A tyrosine on one of the target's helices is the most distinctive residue of this site, offering a broad aromatic ring next to a stretch of loop. The target is a type II toxin-antitoxin system RelE/ParE family toxin from bacteria, and the binder is a 68-residue minibinder. All structures and outcomes here are computed, and none rests on a binding measurement.

Target sequence: MFRCTEIGTIGCQGRDCVTGKIVRVLFYRTANGREPVKEWLLSLSKDDRSLIGTDLKTVEYGWPLGMPLVRGFSGKANSDLWEVRSDLSGGRIARVIFTMFRGDMVLLNGFIKKTQRTPDQELKKARDRKKDLV

Starting binder: QNEEINELLMRRLLRQFKIFLDRYGKQNPEAGKEIQELEKEFKKNFDPDKVEEYMDRLYEIFDEYLYQ

Co-folded model of the target and the binder:
């Protein structure tokens, strides 16, 4: 299981890894070692990254959660996919699609949209990446 | 601009207090008490410039009580 990298446990200096049922947030990692969601987050402004990172932290500590912060997807092809929805400045909404894998959140795709456009293209990307988890 | 970001962060902190108390307050009353006292302290002084500080303190409460 080397296709994931832990997002960081800043207030969780290795000790909550012992026996708890604490969900960890992990980045999907490609076969050649790239982490597209981490790269995407680092490409964002500090403010956008801070807002999204805070929401990911809320889900990490508070999982399971539902609307308005987290939604699931309907349909068999989207089984076990959820998205974190982060309101940003300027009316934008960031969406981070994740799956639960062996009890941890694996971040599969991230994007920012202003409208309620259907995420079919982004959802497909997340489905393809989920298949890579072993 | 700066006010919009502070508002968005403030909303997040207030949501975190609610979510974490709802999830853990009964299961760990000592942690729940500390979270409630932190929320009260924040609301008494209400300083948007300290939101990230209070978030860090909130996460430290979780670190303390999740490893007992």
């Amino acid at each position: 299981m080397f296709r994931c990298t832990e997002i960081g446990t800043i207030g969780c200096q290795g000790r909550d890894c012992v026996t708890g049922k604490i969900v960890r947030v992990l980045f999907y990692r490609t076969a050649n070692g790239r982490e597209p969601v981490k790269e995407w987050l680092l490409s964002l402004s500090k403010d956008d990254r801070s807002l999204i990172g805070t929401d990911l932290k809320t889900v990490e500590y508070g999982w399971p959660l539902g609307m308005p912060l987290v939604r699931g997807f309907s349909g068999k092809a989207n089984s076990d996919l959820w998205e974190v929805r982060s309101d940003l400045s300027g009316g934008r909404i960031a969406r981070v699609i994740f799956t639960m894998f062996r009890g941890d959140m694996v971040l599969l795709n991230g994007f920012i949209k202003k409208t309620q456009r259907t995420p079919d293209q982004e959802l497909k990307k997340a489905r393809d990446r989920k298949k890579d988890l072993v | 601009q700066n006010e919009e970001i502070n508002e968005l962060l403030m909303r997040r902190l207030l949501r975190q207090f609610k979510i974490f108390l709802d999830r853990y307050g009964k299961q760990n009353p000592e942690a729940g008490k500390e979270i409630q006292e932190l929320e009260k302290e924040f609301k008494k002084n209400f300083d948007p410039d300290k939101v990230e500080e209070y978030m860090d303190r909130l996460y430290e409460i979780f670190d303390e009580y999740l490893y007992q």

The binder's first helix runs from target Ser89 and Leu51, past Asp55 and Thr58, to that tyrosine, Tyr61. Its third helix meets target Thr54, Lys57 and Tyr61. Each trial mutates the parent, meaning the best design so far. Mutations are always in the binder.

Trial 1 makes L9K, R12K and L66Y, and predicted binding improves. In the first helix, Lys12 keeps the arginine's salt bridge to target Asp55 and its hydrogen bond to the Asp87 backbone, but not the bond to the Leu51 backbone. Lys9 only grazes target Leu51, where leucine sat snugly, and Tyr66 in the third helix remains peripheral. Binder Leu8 gains contact with target Asp87. No single mutation can take the credit, and all three carry forward.

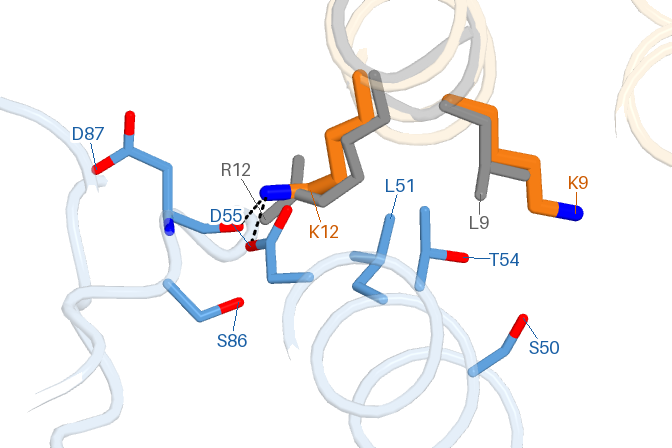
R12K and L9K near target Leu51, Asp55 and Asp87, with old side chains gray, new ones orange and target residues blue. Each close-up shows one of several predicted models, with close polar atoms joined by dashes; the text counts only contacts that most of the models share.

Trial 2 tests Q1R, I5D and K9W, and the variant is predicted to bind far worse. No reliable pose emerges, so its contacts are unknown. Binder Ile5 rests against target Asp47 in the parent, and an aspartate there might be repelled, though the bulky Trp9 could also contribute.

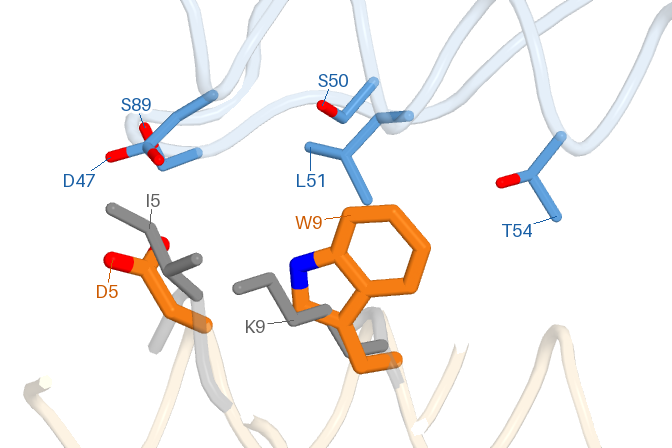
K9W and I5D with target Asp47, Ser50 and Leu51.

For trial 3, M55E with Y66N, the predicted call is weaker binding than the parent. Binder Met55 lies against target Thr54, whereas Glu55 merely brushes Thr54 and Lys57. Position 66 stays marginal, and binder Tyr24 loses its packing with target Tyr61. Reduced nonpolar contact is a plausible cause.

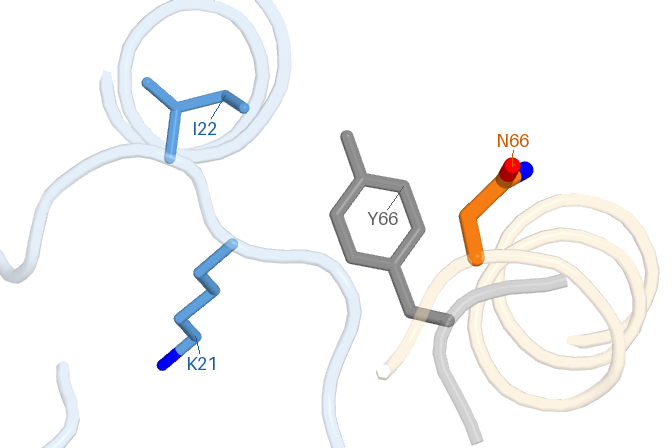
Y66N with target Lys21 and Ile22.

After R23K, M55Y and F62M in trial 4, the binder is expected to hold on more loosely. Lys23 hydrogen-bonds to the backbone of target Pro64 instead of Trp63, while Tyr55 and Met62 keep their respective partners, target Thr54 and Tyr61. Elsewhere, binder Arg15 loses its salt bridge to target Asp55, and binder Phe20 leaves target Thr58. The trial cannot say which mutation disturbs them.

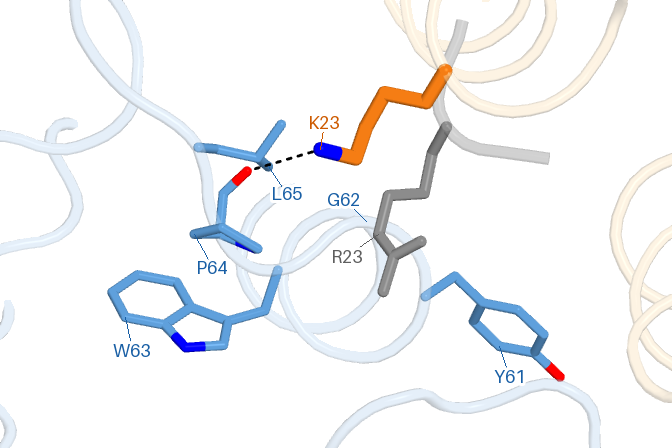
R23K with target Gly62, Trp63 and Pro64.

With I5V in place in trial 5, the modelled binder plausibly binds about the same. Valine reaches target Asp47 as isoleucine did, so a smaller branched side chain seems sufficient. Binder Phe20 loses contact with target Thr58 at no evident cost. The parent is retained.

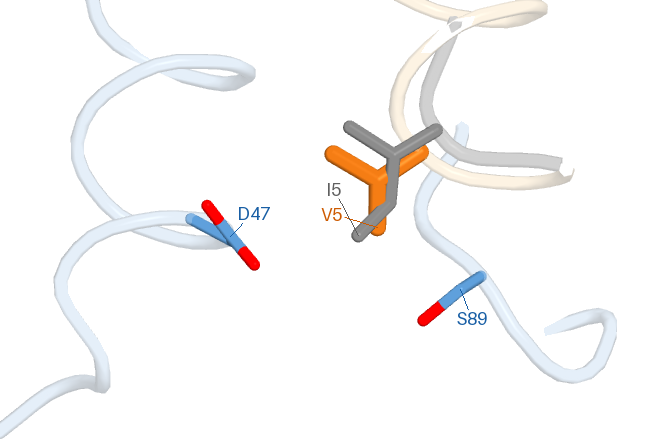
I5V with target Asp47 and Ser89.

Under R11P, D63V and Y66E in trial 6, predicted binding is severely impaired. Val63 gives up the aspartate's hydrogen bond to target Tyr61, Glu66 settles against target Thr19, and Pro11 has no lasting partner. The pose shifts, and binder Glu4 and Lys12 lose their bonds to the backbone of target Gly90 and Asp87. Proline may distort the first helix, which carries both residues.

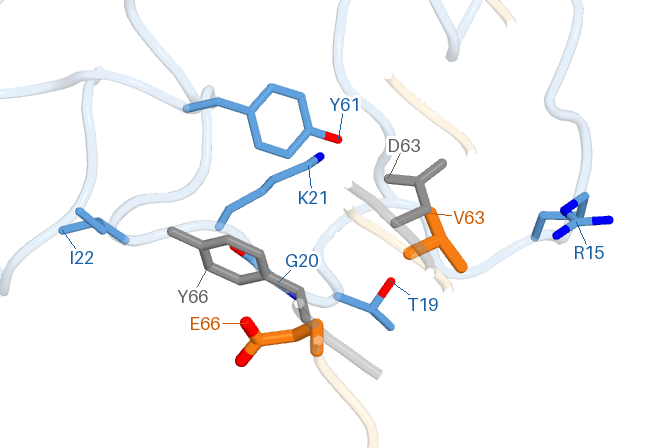
Y66E and D63V with target Thr19, Gly20 and Tyr61.

The trial 7 variant, K9R with F62T and D63G, is predicted to bind much like the parent. Arg9 forms a salt bridge with target Asp47, but Thr62 only skims target Tyr61 and Gly63 cannot keep the hydrogen bond to it. In a shifted pose, binder Ile19 picks up target Tyr61, while binder Tyr24 loses its bond to that residue's backbone. Gains and losses may cancel, and nothing carries forward.

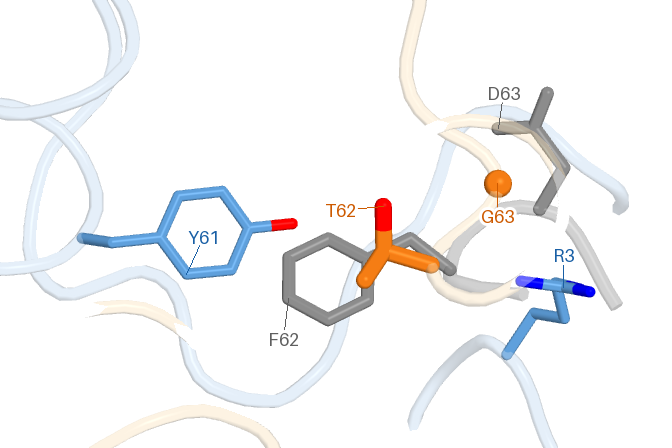
F62T and D63G with target Tyr61, the old binder laid onto the new pose.

For trial 8, R11Y with I19L and E52L, the predicted call is much weaker binding. Binder Ile19 fits against target Thr58 and Leu65, but leucine makes only glancing contact. Nearby, binder Phe20 and Tyr24 lose their packing with target Thr58 and Tyr61. Tyr11 finds no stable partner, and position 52 stays at the fringe of target Ser50. Side-chain shape at position 19 may matter, since leucine is about as hydrophobic as isoleucine.

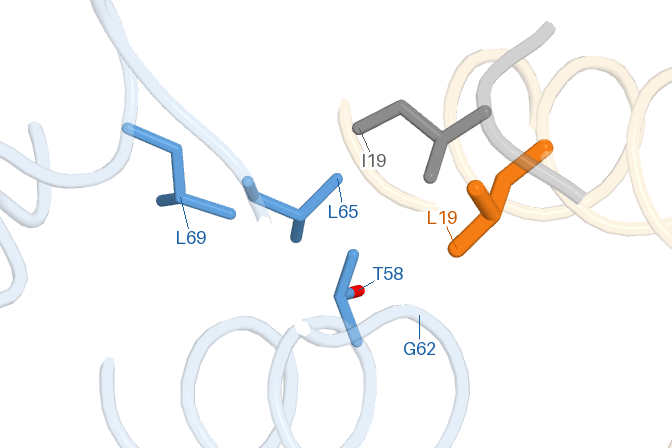
I19L with target Thr58, Gly62 and Leu65.

After K9E and D63E in trial 9, the binder is expected to hold on far more loosely. The model yields no dependable pose. Glu9 would put negative charge near target Asp47, and the longer Glu63 might miss the hydrogen bond to target Tyr61, but both explanations are conjecture.

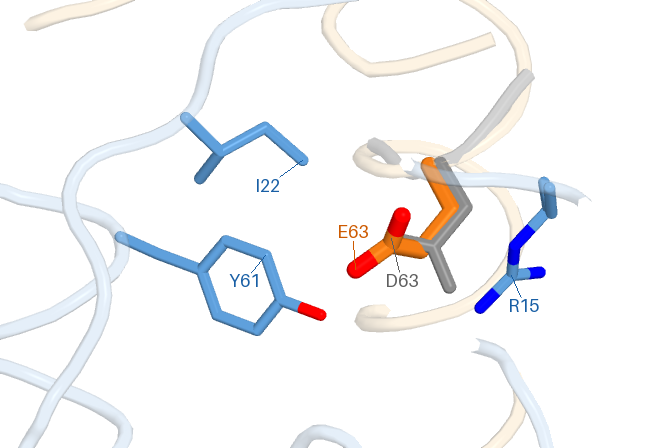
D63E with target Ile22 and Tyr61, the variant laid onto the parent's pose.

With F62M alone in trial 10, the modelled binder plausibly binds better. Both side chains lie against target Tyr61, so the contacts do not explain the gain. Flexible methionine may fit the ring more comfortably than rigid phenylalanine. This also suggests that F62M was not the problem in trial 4. The variant becomes the parent.

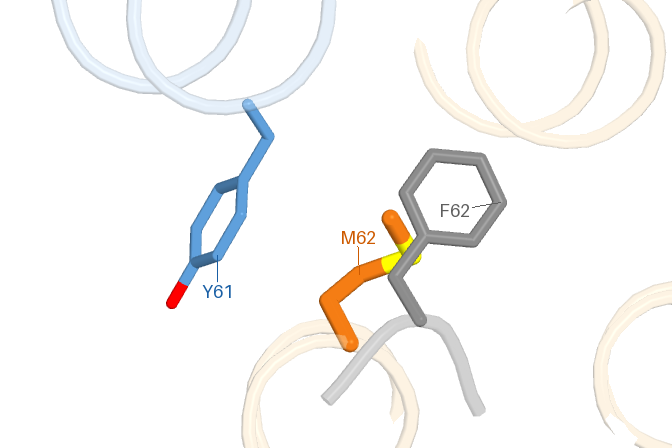
F62M with target Tyr61.

Under L8I, R23N and Y66H in trial 11, predicted binding is roughly preserved. Ile8 keeps target Leu51, Leu88 and Ser89 but loses Asp87. Asn23 bonds to the backbone of target Gly62 instead of Trp63. His66 moves to target Gly20, abandoning the contacts that Tyr66 makes with target Ile22 and Tyr61 in this parent. New hydrogen bonds from binder Asp63 to target Thr19 and Gly20 may compensate. The parent stands.

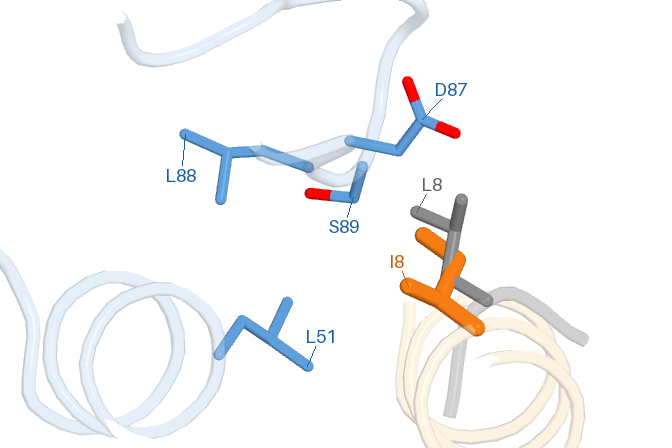
L8I with target Leu51, Asp87, Leu88 and Ser89.

The trial 12 variant, K9L with M55S and Q68S, is predicted to bind far worse. It adopts a different pose, with Leu9 against target Pro68 and Leu69, Ser55 against target Met67 and Pro68, and Ser68 free. Leu9 was compatible with the original pose in the starting design, so losing the methionine on target Thr54 is the stronger suspect.

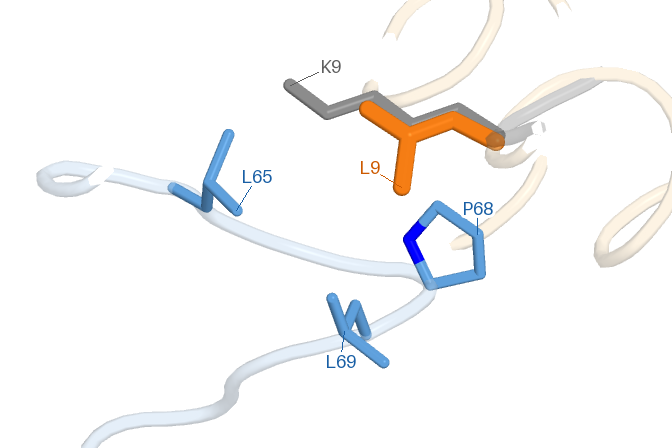
K9L with target Pro68 and Leu69, the old binder laid onto the new pose.

For trial 13, E4P with K12R and F20V, the predicted call is much weaker binding. Pro4 loses the glutamate's contact with target Ser89 and its hydrogen bond to the Gly90 backbone. Val20 reaches target Tyr61 but no longer Thr58, and the pose shifts. Arg12 recovers its original contacts, including the salt bridge to target Asp55, so the other two mutations look more responsible.

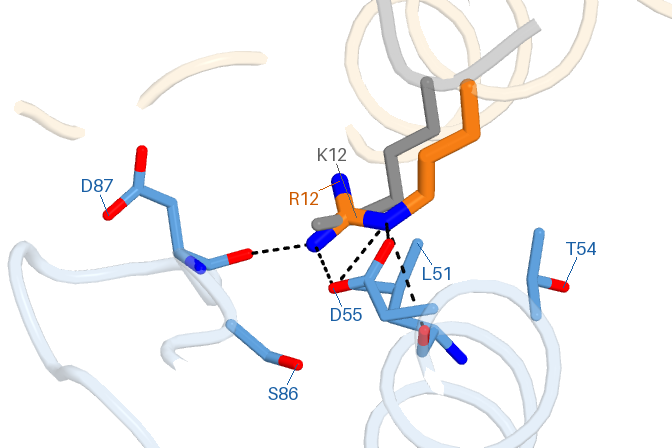
K12R with target Leu51, Asp55 and Asp87.

After M62T, D63V and Q68N in trial 14, the binder is expected to hold on more loosely. Thr62 still touches target Tyr61, but Val63 trades the hydrogen bond and packing there for contact with target Thr19. Asn68 has no steady partner, and binder Tyr67 and Arg11 lose target Ile22 and Asp87, respectively. Poorer coverage of target Tyr61 may contribute, although trial 7 tolerated similar losses alongside a new salt bridge.

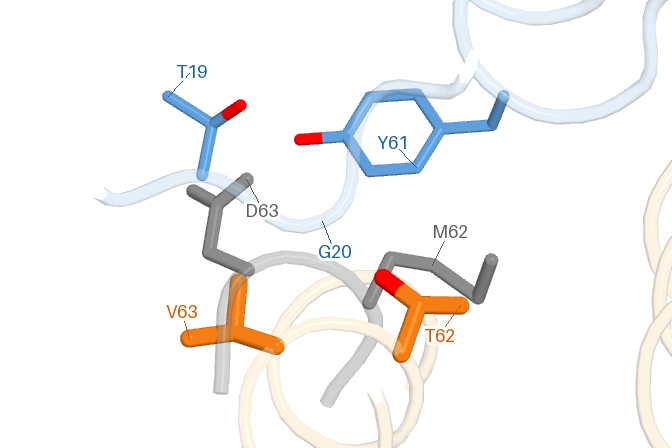
D63V and M62T with target Thr19, Gly20 and Tyr61.

With R11E in trial 15, the modelled binder plausibly binds about the same. The parent's Arg11 forms a salt bridge with target Asp87, whereas glutamate makes no persistent contact. Since even charge reversal is tolerated, this bridge appears to add little. The mutation is not kept.

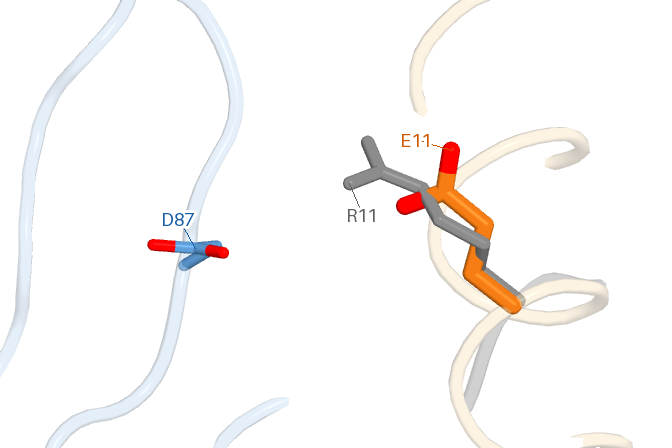
R11E with target Asp87.

Under L8M, I19A and Y59L in trial 16, predicted binding is severely impaired. Met8 retains the leucine's partners, but Ala19 loses target Leu65 and scarcely reaches Thr58. In the third helix, Leu59 keeps target Tyr61 and loses Lys57. The two smaller side chains probably leave the interface underfilled, echoing the loss of contact at position 19 in trial 8.

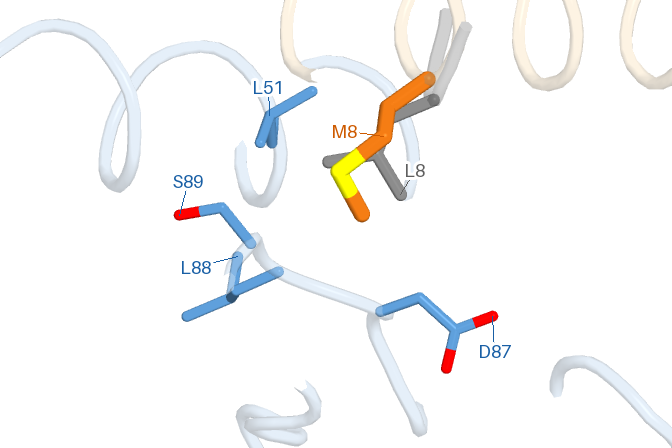
L8M with target Leu51, Leu88 and Ser89.

The trial 17 variant, R23K with Y67A, is predicted to bind better. Lys23 stays against target Gly62 and moves its hydrogen bond from the backbone of Trp63 to that of Pro64. In the binder's tail, Ala67 touches target Val18 where tyrosine met Ile22. Binder Asp63 gains contact with target Thr19 and a bond to the Gly20 backbone, while binder Arg11 loses its salt bridge. The smaller tail residue may let this end settle closer, but neither mutation is tested alone. Both carry forward.

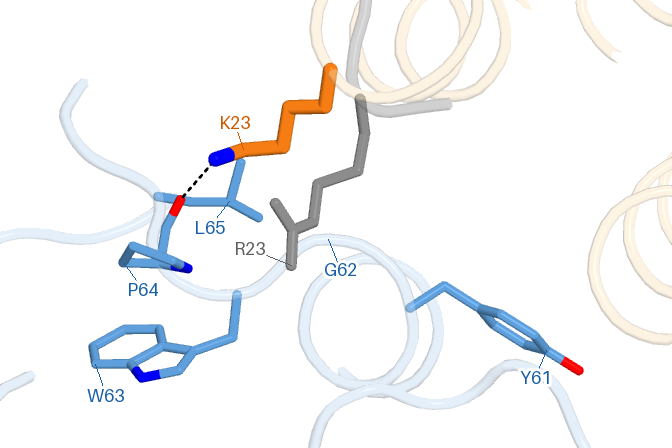
R23K with target Gly62, Trp63 and Pro64.

For trial 18, E4R with L8M, the predicted call is weaker binding. Arg4 loses the hold on target Ser89 and Gly90, and binder Lys12 loses its bond to the target Asp87 backbone. Met8 again keeps the leucine's partners. This points toward the loss of Glu4, as in trial 13, without clearing methionine.

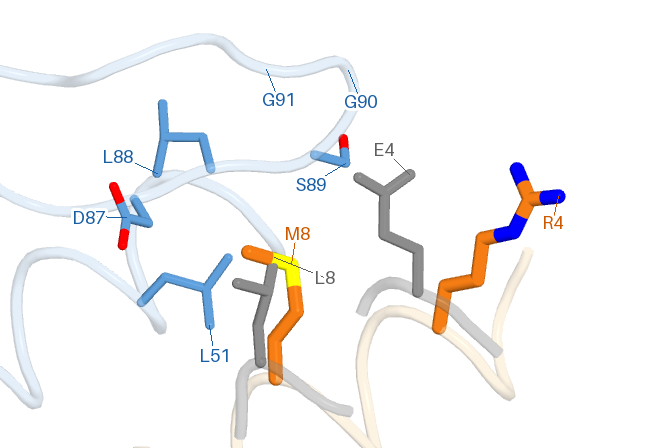
L8M and E4R with target Leu88, Ser89 and Gly90.

The best design overall comes from trial 17 and carries L9K, R12K, R23K, F62M, L66Y and Y67A. It is predicted to bind far better than the starting binder, with a confidently modelled interface.

Final binder: QNEEINELKMRKLLRQFKIFLDKYGKQNPEAGKEIQELEKEFKKNFDPDKVEEYMDRLYEIMDEYYAQ

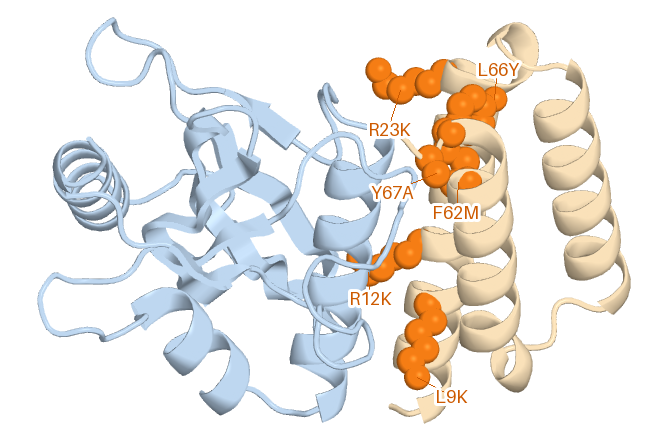
The final complex, with the target pale blue, the binder pale orange and side chains that differ from the start as orange spheres.

The predictions favor a first helix that fits the target along its length. Binder Glu4 bonds to the target Gly90 backbone, a branched hydrophobic residue at position 8 sits between target Leu51 and Leu88, and positive side chains at 12 and 15 pair with target Asp55. Further along, binder Gln16 bonds to target Thr58, Ile19 meets target Leu65, and Lys23 reaches the target's loop backbone.

Around target Tyr61, the models favor binder aromatics at 20, 24 and 59, an aspartate at 63, and methionine at 62, the only gain traced to a single mutation. Binder Met55 covers target Thr54, and a small residue at 67 accompanies the best result. Binder position 11 tolerates charge reversal, and position 5 accepts valine. The predictions discourage proline in the first helix, acidic residues at 5 or 9 near target Asp47, and replacing binder Glu4, Ile19 or Met55, though each of these warnings rests on mutations tested in combination.